Sequence changes in a nanobody against a DUF211 domain-containing protein

Target, a DUF211 domain-containing protein from the TACK group: MSETRESVLITRLVLDVLKPHQPDIVEFSKRLAGVKGVRRVDSSVLEMDAETETVKLIIDGNDLDVEVIGETIKALGGAIHSVDATVVEKIERKR

Starting nanobody, numbered sequentially along the chain: QVQLQESGGGLVQPGGSLRLSCAASGTDLSHKTMGWYRQAPGKERELVASIITDDIGRYAESVEGRFTISRDNVKNTLYLQMNSLKPEDTAMYYCRDFSSGSWGQGTQVTVSS

Structure prediction before any mutation:
Amino acid sequence: MSETRESVLITRLVLDVLKPHQPDIVEFSKRLAGVKGVRRVDSSVLEMDAETETVKLIIDGNDLDVEVIGETIKALGGAIHSVDATVVEKIERKR
Amino acid sequence: QVQLQESGGGLVQPGGSLRLSCAASGTDLSHKTMGWYRQAPGKERELVASIITDDIGRYAESVEGRFTISRDNVKNTLYLQMNSLKPEDTAMYYCRDFSSGSWGQGTQVTVSS
């Protein structure tokens, strides 16, 4: 008798992030792309202020870890204002 | 597999200094975002320092000016130099590799008179 295990994985996060001007958006995005499970980071500056900028991040990947992504953003000097969208996917595996 | 091993904790008097080390295996620390966290009894684990490039560290307000994060890419080791230690710095200290999300086992720092 085979067993089927269902997993529910996060494959996309859309985040509104406040970041300092440095690191710049290119370096910021490269560092995020280095997180395990992240395949693609699409980043856009939405607003630029004297000391900060607001960035929209679309993060695609497999089994995204929200805690690790959030703490990485913090380590880069950023802060998540909101989680604006997510995609979750159900997969089945036999064991 | 990423493994991180902290060392260098201990008991010190207020005003003292310690240098923590985090030896890494299974990953190359060069050019990675790395951090030091601490957790005092009854409190949440907090990020106290992070390093984005070899020359640039970011620090929590409570430790800025007293702590310095650095790394030695030859030894594949992350460091936290802690000066002017205060009783409120007493905590278990952990290093973290943000690429993998991996933690070290922690090293205890106790600052008491």

All structures and binding outcomes given here were predicted by computation, and none was measured in an experiment.

(1) The first mutant was H31Y+T33R, both in the binder's CDR1. His31 had formed a backbone hydrogen bond to the target's Arg31, while Thr33 had only grazed the target's Arg31, Ala75 and Leu76. The pair was predicted to weaken binding severely, and the starting design remained the running best. No reliable pose emerged. A long cation beside the target's arginine may have been unfavorable, but its effect could not be separated from that of the tyrosine.

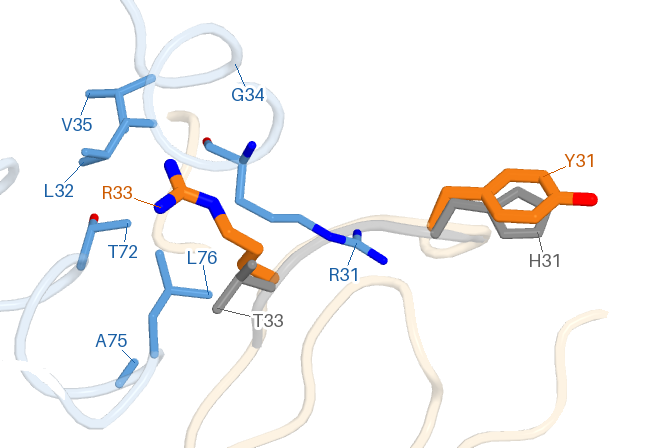
H31Y+T33R laid onto the earlier pose near target Arg31, Ala75 and Leu76, with old side chains gray, new ones orange and target residues blue. Dashes in these pictures mark polar contacts in a single prediction; the text goes by what most predictions agree on, which may be fewer bonds.

(2) The binder was changed by T33V alone, replacing the same lightly engaged threonine. What followed for predicted binding was enhancement, and this mutant became the running best. Val33 packed against the target's Arg31. Valine has nearly the shape of threonine but carries a methyl in place of the hydroxyl, which probably suited the nonpolar stem of the arginine and the nearby Ala75 and Leu76.

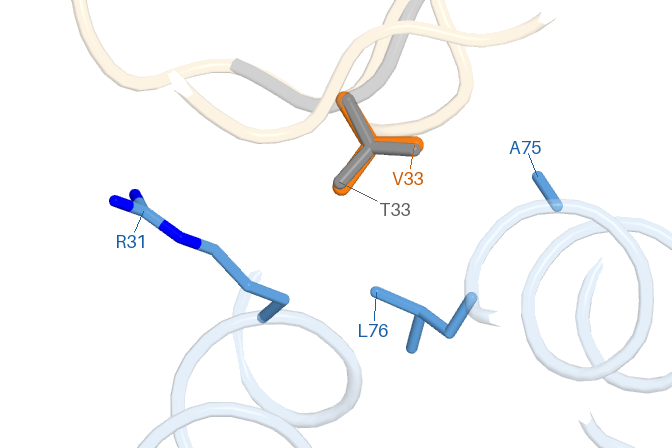
T33V with target Arg31, Ala75 and Leu76.

(3) V33E put an acid in place of the valine that rested on the target's Arg31. Its affinity was estimated to be far lower than that of the running best, which kept Val33. The complex could not be modelled with confidence. Although glutamate can pair with arginine, the largely nonpolar surroundings here probably made its charge costly to bury.

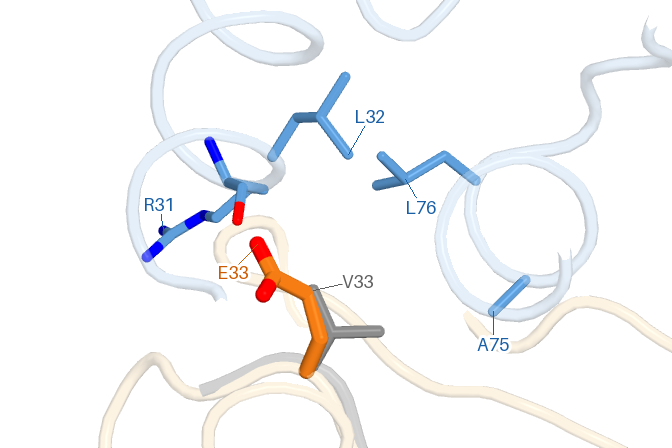
V33E laid onto the earlier pose, with target Arg31, Leu32, Ala75 and Leu76.

(4) Ile52, in the binder's CDR2, had lain against the target's Pro23 and Leu76. Grafting I52R onto the running best greatly loosened its predicted grip, and isoleucine was retained. The mutant had no dependable binding geometry. Arginine presumably fitted this hydrophobic patch poorly, and it would also have brought positive charge toward the target's Arg31.

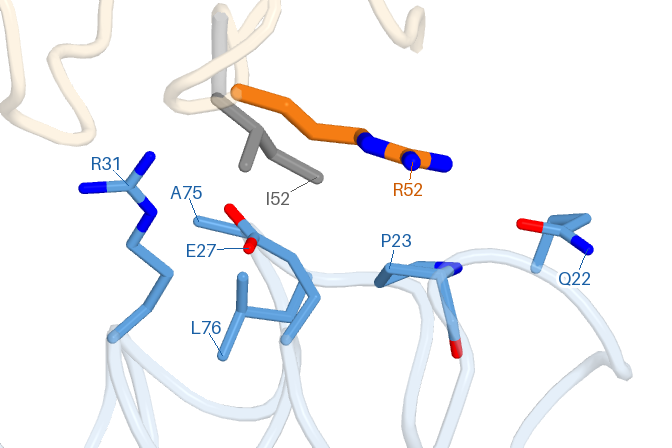
I52R laid onto the earlier pose, with target Pro23, Glu27, Arg31 and Leu76.

(5) R58N shortened a CDR2 side chain that, in the running best, leaned on the target's Gly77. In its presence, predicted binding appeared essentially unaffected, and the change was not carried forward. Asn58 formed a hydrogen bond to the backbone of the target's Ala75. This polar contact may have made up for the lost packing, suggesting that arginine was not essential here.

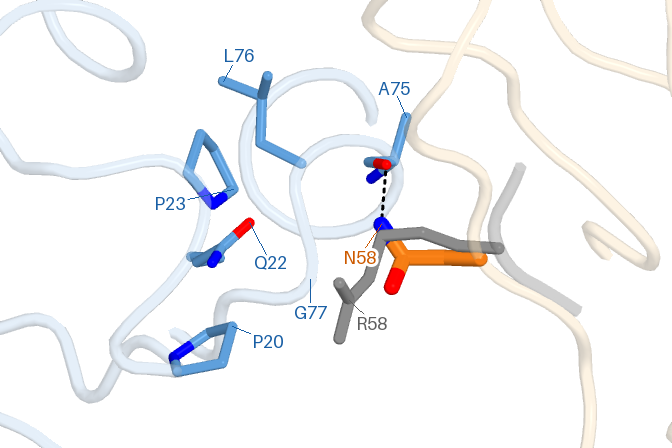
R58N with target Gln22, Ala75, Leu76 and Gly77.

(6) H31E+R58K replaced the histidine whose backbone bonded to the target's Arg31 and the arginine beside the target's Gly77. The pair was predicted to be beneficial for binding and became the running best. Glu31 kept the backbone bond and added a salt bridge to Arg31. Lys58 packed on the target's Leu76 and Gly77 and hydrogen-bonded to the Gln22 backbone, while the binder's Ile52 regained a backbone bond to Arg31 seen in the starting design. Charge pairing was a plausible source of the gain, although neither change was tested alone.

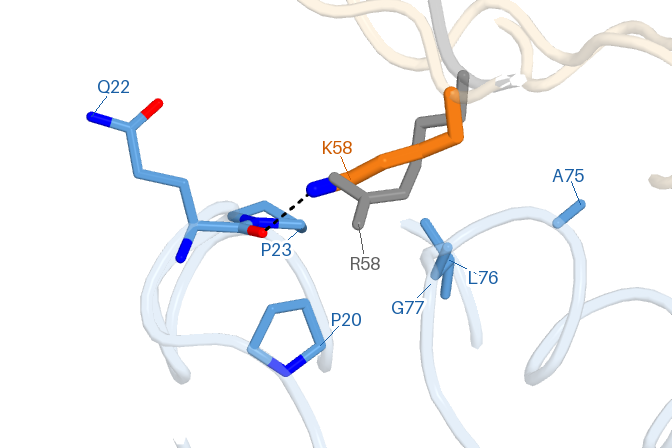
R58K with target Gln22, Leu76 and Gly77.

(7) G101Y added an aromatic ring in CDR3, where glycine had scarcely reached the target's Val68. It was predicted to weaken binding greatly and was discarded. Tyr101 packed against the target's Val35, Lys36 and Val68 and hydrogen-bonded to the Lys36 backbone. However, the binder's Arg96 switched its salt bridge from the target's Glu67 to Glu71, and the binder's Tyr37 lost its hydrogen bond and packing with Glu71. The ring seemed to win its contacts at the expense of a better arrangement nearby.

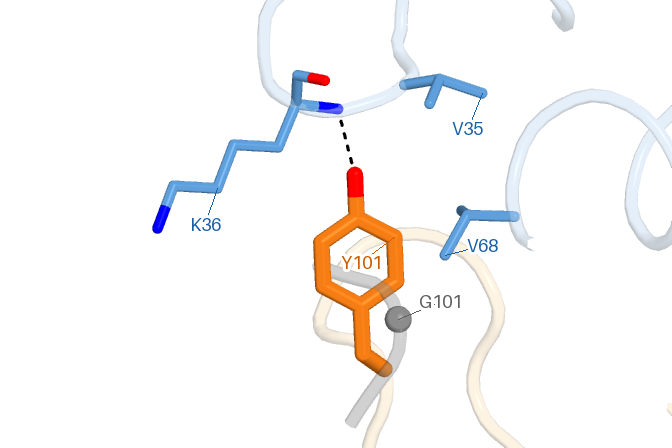
G101Y with target Val35, Lys36 and Val68.

(8) The binder's CDR3 was changed by R96H+F98L. Arg96 had formed a salt bridge with the target's Glu67, and Phe98 had covered Glu71, Thr72 and Ala75 on the same helix. What followed for predicted binding was severe impairment, so the running best stood. His96 hydrogen-bonded to Glu71 in place of the salt bridge, and Leu98 reached Glu71 and Ala75 but not Thr72. The binder's Lys58 also left the target's Leu76, and the binder's Arg71 came close to the like-charged target Arg31. Either change could have contributed to the loss.

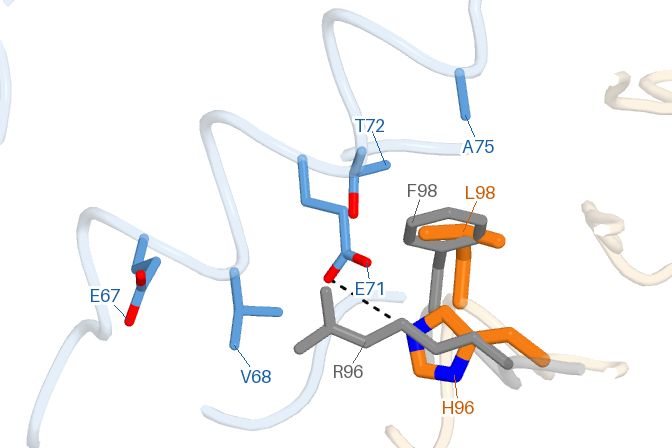
R96H+F98L with target Glu67, Glu71, Thr72 and Ala75.

(9) L29I+I56L exchanged isomeric side chains in the binder. Leu29 in CDR1 had made no lasting target contact, and Ile56 in CDR2 had only brushed the target's Gln22 and Pro23. The mutant's affinity was estimated to be higher than that of the running best, and both changes were carried forward. Leu56 packed on Pro23, while Ile29 still made no stable contact. Leucine's more distant branch point may have fitted the proline ring better, but an indirect effect of Ile29 on its loop could not be excluded.

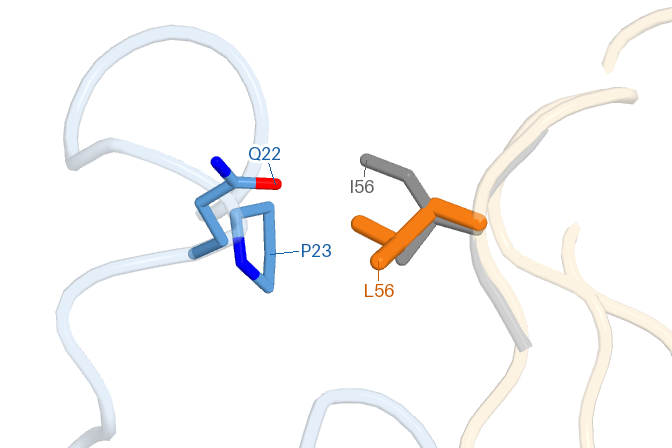
I56L with target Gln22 and Pro23.

(10) E31G+K58L replaced the glutamate paired with the target's Arg31 and the lysine that contacted the target's Gln22, Leu76 and Gly77. Grafting these changes onto the running best loosened its predicted grip, and they were dropped. Gly31 preserved the backbone bond but could form no salt bridge, and Leu58 touched only Leu76. The missing polar interactions offered a likely explanation, without showing which position mattered more.

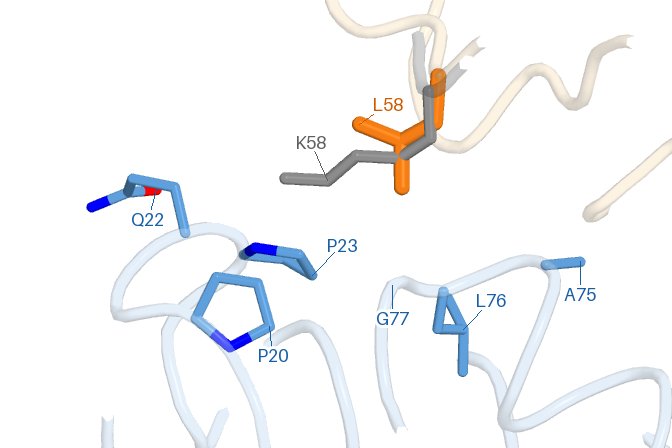
K58L with target Gln22, Leu76 and Gly77.

(11) F98V reduced the binder side chain lying across the target's Glu71, Thr72 and Ala75. In its presence, predicted binding appeared diminished, and Phe98 was kept. Val98 touched the same residues, and the binder even gained packing of Leu56 on the target's Gln22 and of Ser99 on the target's Val35. The contact pattern therefore did not explain the decline, though valine probably buried less of the helix surface than the phenyl ring had.

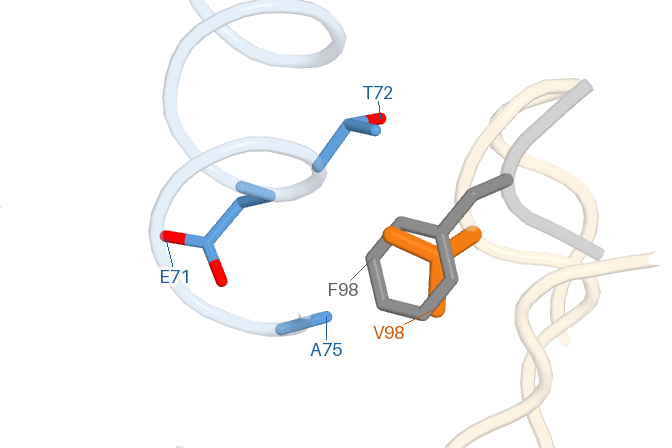
F98V with target Glu71, Thr72 and Ala75.

(12) K32I+S50P altered a CDR1 lysine at the fringe of the target's Arg31 and a CDR2 serine that packed on the target's Ala75 and hydrogen-bonded to its backbone. The pair was predicted to be highly detrimental to binding and was not adopted. Ile32 made no persistent contact, and Pro50 kept the packing without the hydrogen bond. The binder's Ile52 lost its packing on the target's Pro23 and its bond to Arg31, and the binder's Thr53 left the target's Glu27. Proline may have distorted CDR2, although K32I could have shared responsibility.

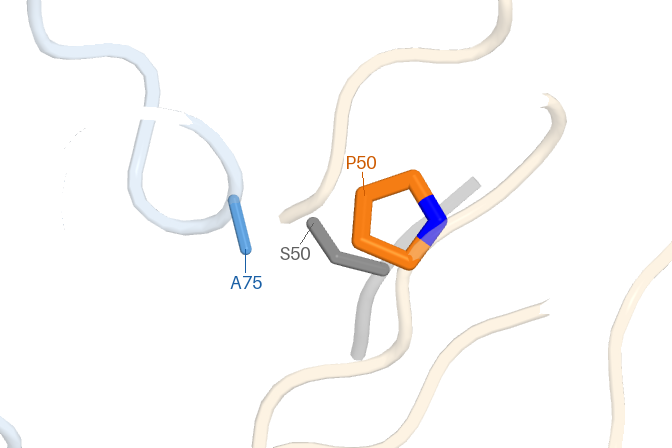
S50P with target Ala75.

(13) R96S removed the binder arginine that formed the salt bridge with the target's Glu67. It was predicted to weaken binding sharply, leaving the running best unchanged. Ser96 did not engage the target, and although the binder's framework Arg45 paired with Glu67 instead, this evidently did not compensate. In line with the His96 mutant, the result suggested that position 96 needed a long, positively charged side chain.

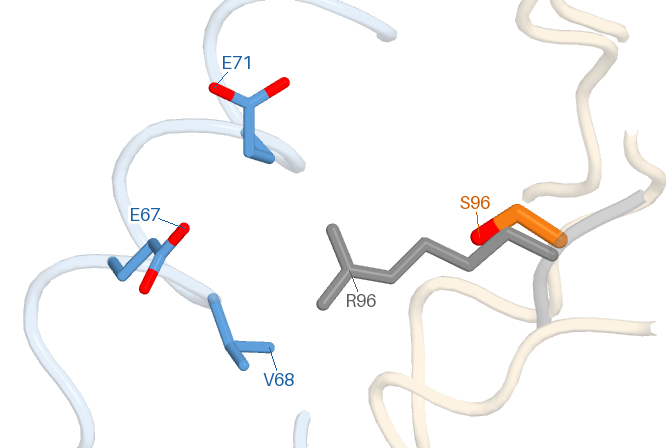
R96S with target Glu67, Val68 and Glu71.

(14) The binder was changed by T53G+F98H. Thr53 in CDR2 had rested on the target's Glu27, and Phe98 on Glu71, Thr72 and Ala75. What followed for predicted binding was impairment, and neither change was kept. His98 maintained the packing and added a hydrogen bond to Thr72, whereas Gly53 merely skimmed the target's Arg31. The binder's Val33 gained contact with the target's Leu76, but its Tyr37 and Ile52 lost their hydrogen bonds to Glu71 and Arg31, and its Leu47 left the target's Lys74. A more polar ring, a looser CDR2 or both may have unsettled the interface.

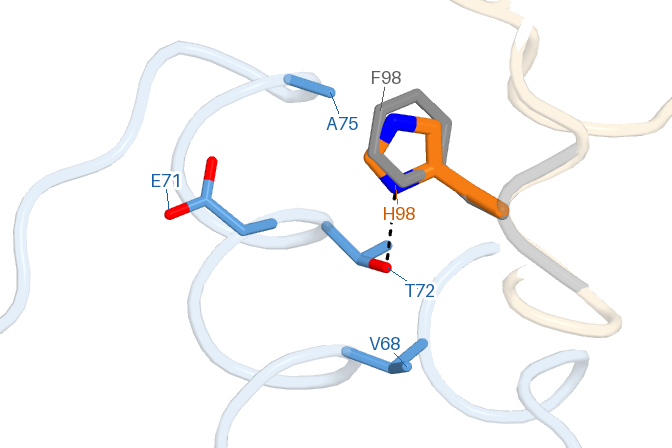
F98H with target Val68, Glu71, Thr72 and Ala75.

(15) F98G deleted the binder's ring over the target's Glu71, Thr72 and Ala75. The mutant's affinity was estimated to be much lower than that of the running best, and it was set aside. No trustworthy pose was obtained. The loss exceeded that with valine, as would be expected if nonpolar bulk here anchored CDR3, though added loop flexibility may also have contributed.

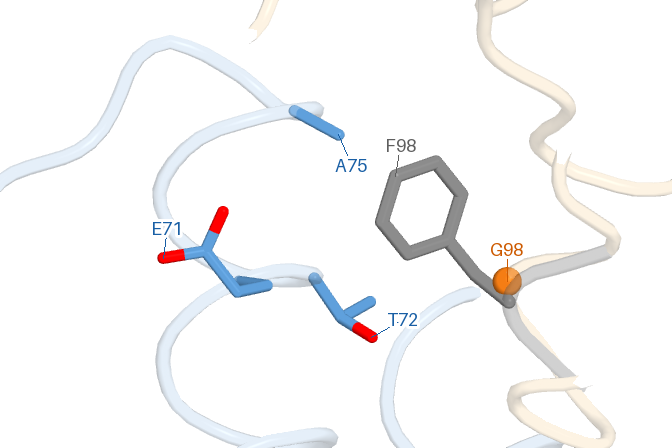
F98G laid onto the earlier pose, with target Glu71, Thr72 and Ala75.

(16) F98W placed a larger ring at the same site, where phenylalanine had contacted the target's Glu71, Thr72 and Ala75. Grafting it onto the running best greatly loosened the predicted grip, so Phe98 stayed. The mutant's placement on the target was too uncertain to assign contacts. The indole was probably too large, which, together with the smaller replacements, pointed to a site closely matched to phenylalanine.

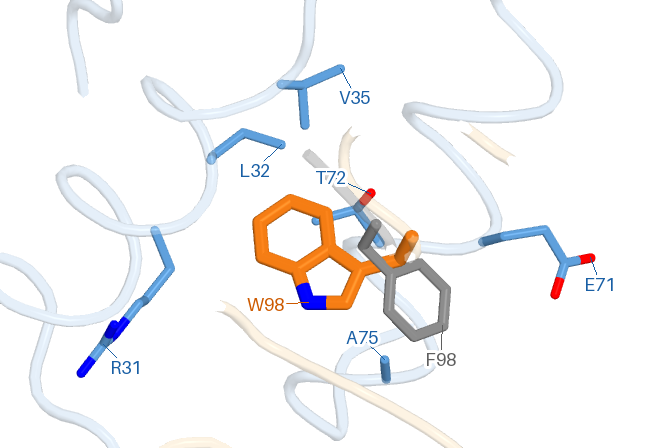
F98W with target Arg31, Val35, Glu71, Thr72 and Ala75.

The best design overall was mutant 9, which carried L29I+H31E+T33V+I56L+R58K. It had a confidently modelled interface and was predicted to bind far better than the starting nanobody.

Final design: QVQLQESGGGLVQPGGSLRLSCAASGTDISEKVMGWYRQAPGKERELVASIITDDLGKYAESVEGRFTISRDNVKNTLYLQMNSLKPEDTAMYYCRDFSSGSWGQGTQVTVSS

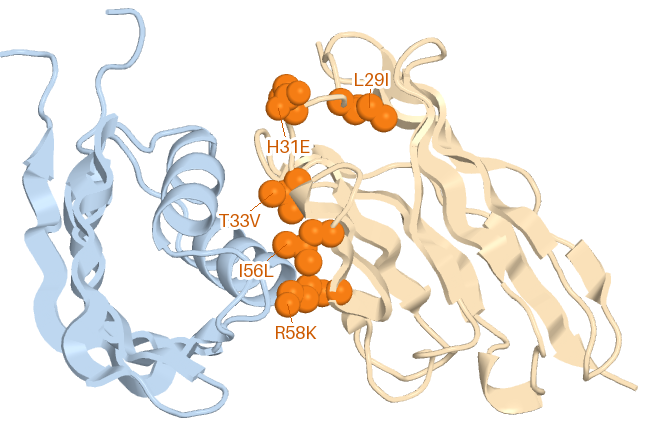
The whole final complex, with the target pale blue, the binder pale orange and side chains that differ from the start as orange spheres.

Against this target, the predictions favored close nonpolar packing supported by well-placed charges. Along the target helix from Glu67 to Leu76, they favored phenylalanine at binder position 98 and arginine at 96, paired with Glu67. The binder's Tyr37 and Ser50 added hydrogen bonds to Glu71 and the Ala75 backbone, and its Leu47 covered Lys74 and Ala75. Nearby, the binder's Ser99 bonded backbone to backbone with the target's Lys36.

Around the target's Arg31, the predictions favored a small hydrophobic residue at binder position 33 and an acid at 31. The target's Pro23 and Leu76 suited aliphatic side chains, with Ile52 reaching both and Leu56 reaching Pro23, while the binder's Thr53 rested on the target's Glu27. Position 58 accommodated polar residues able to bond to the target's backbone. Support for Glu31, Leu56 and Lys58 came only from paired changes.

The predictions argued against charge at binder positions 33 and 52, shortening Arg96, a smaller or larger side chain at 98, tyrosine in place of Gly101 and, less certainly, proline at 50. New contacts did not improve predicted binding when they displaced established ones.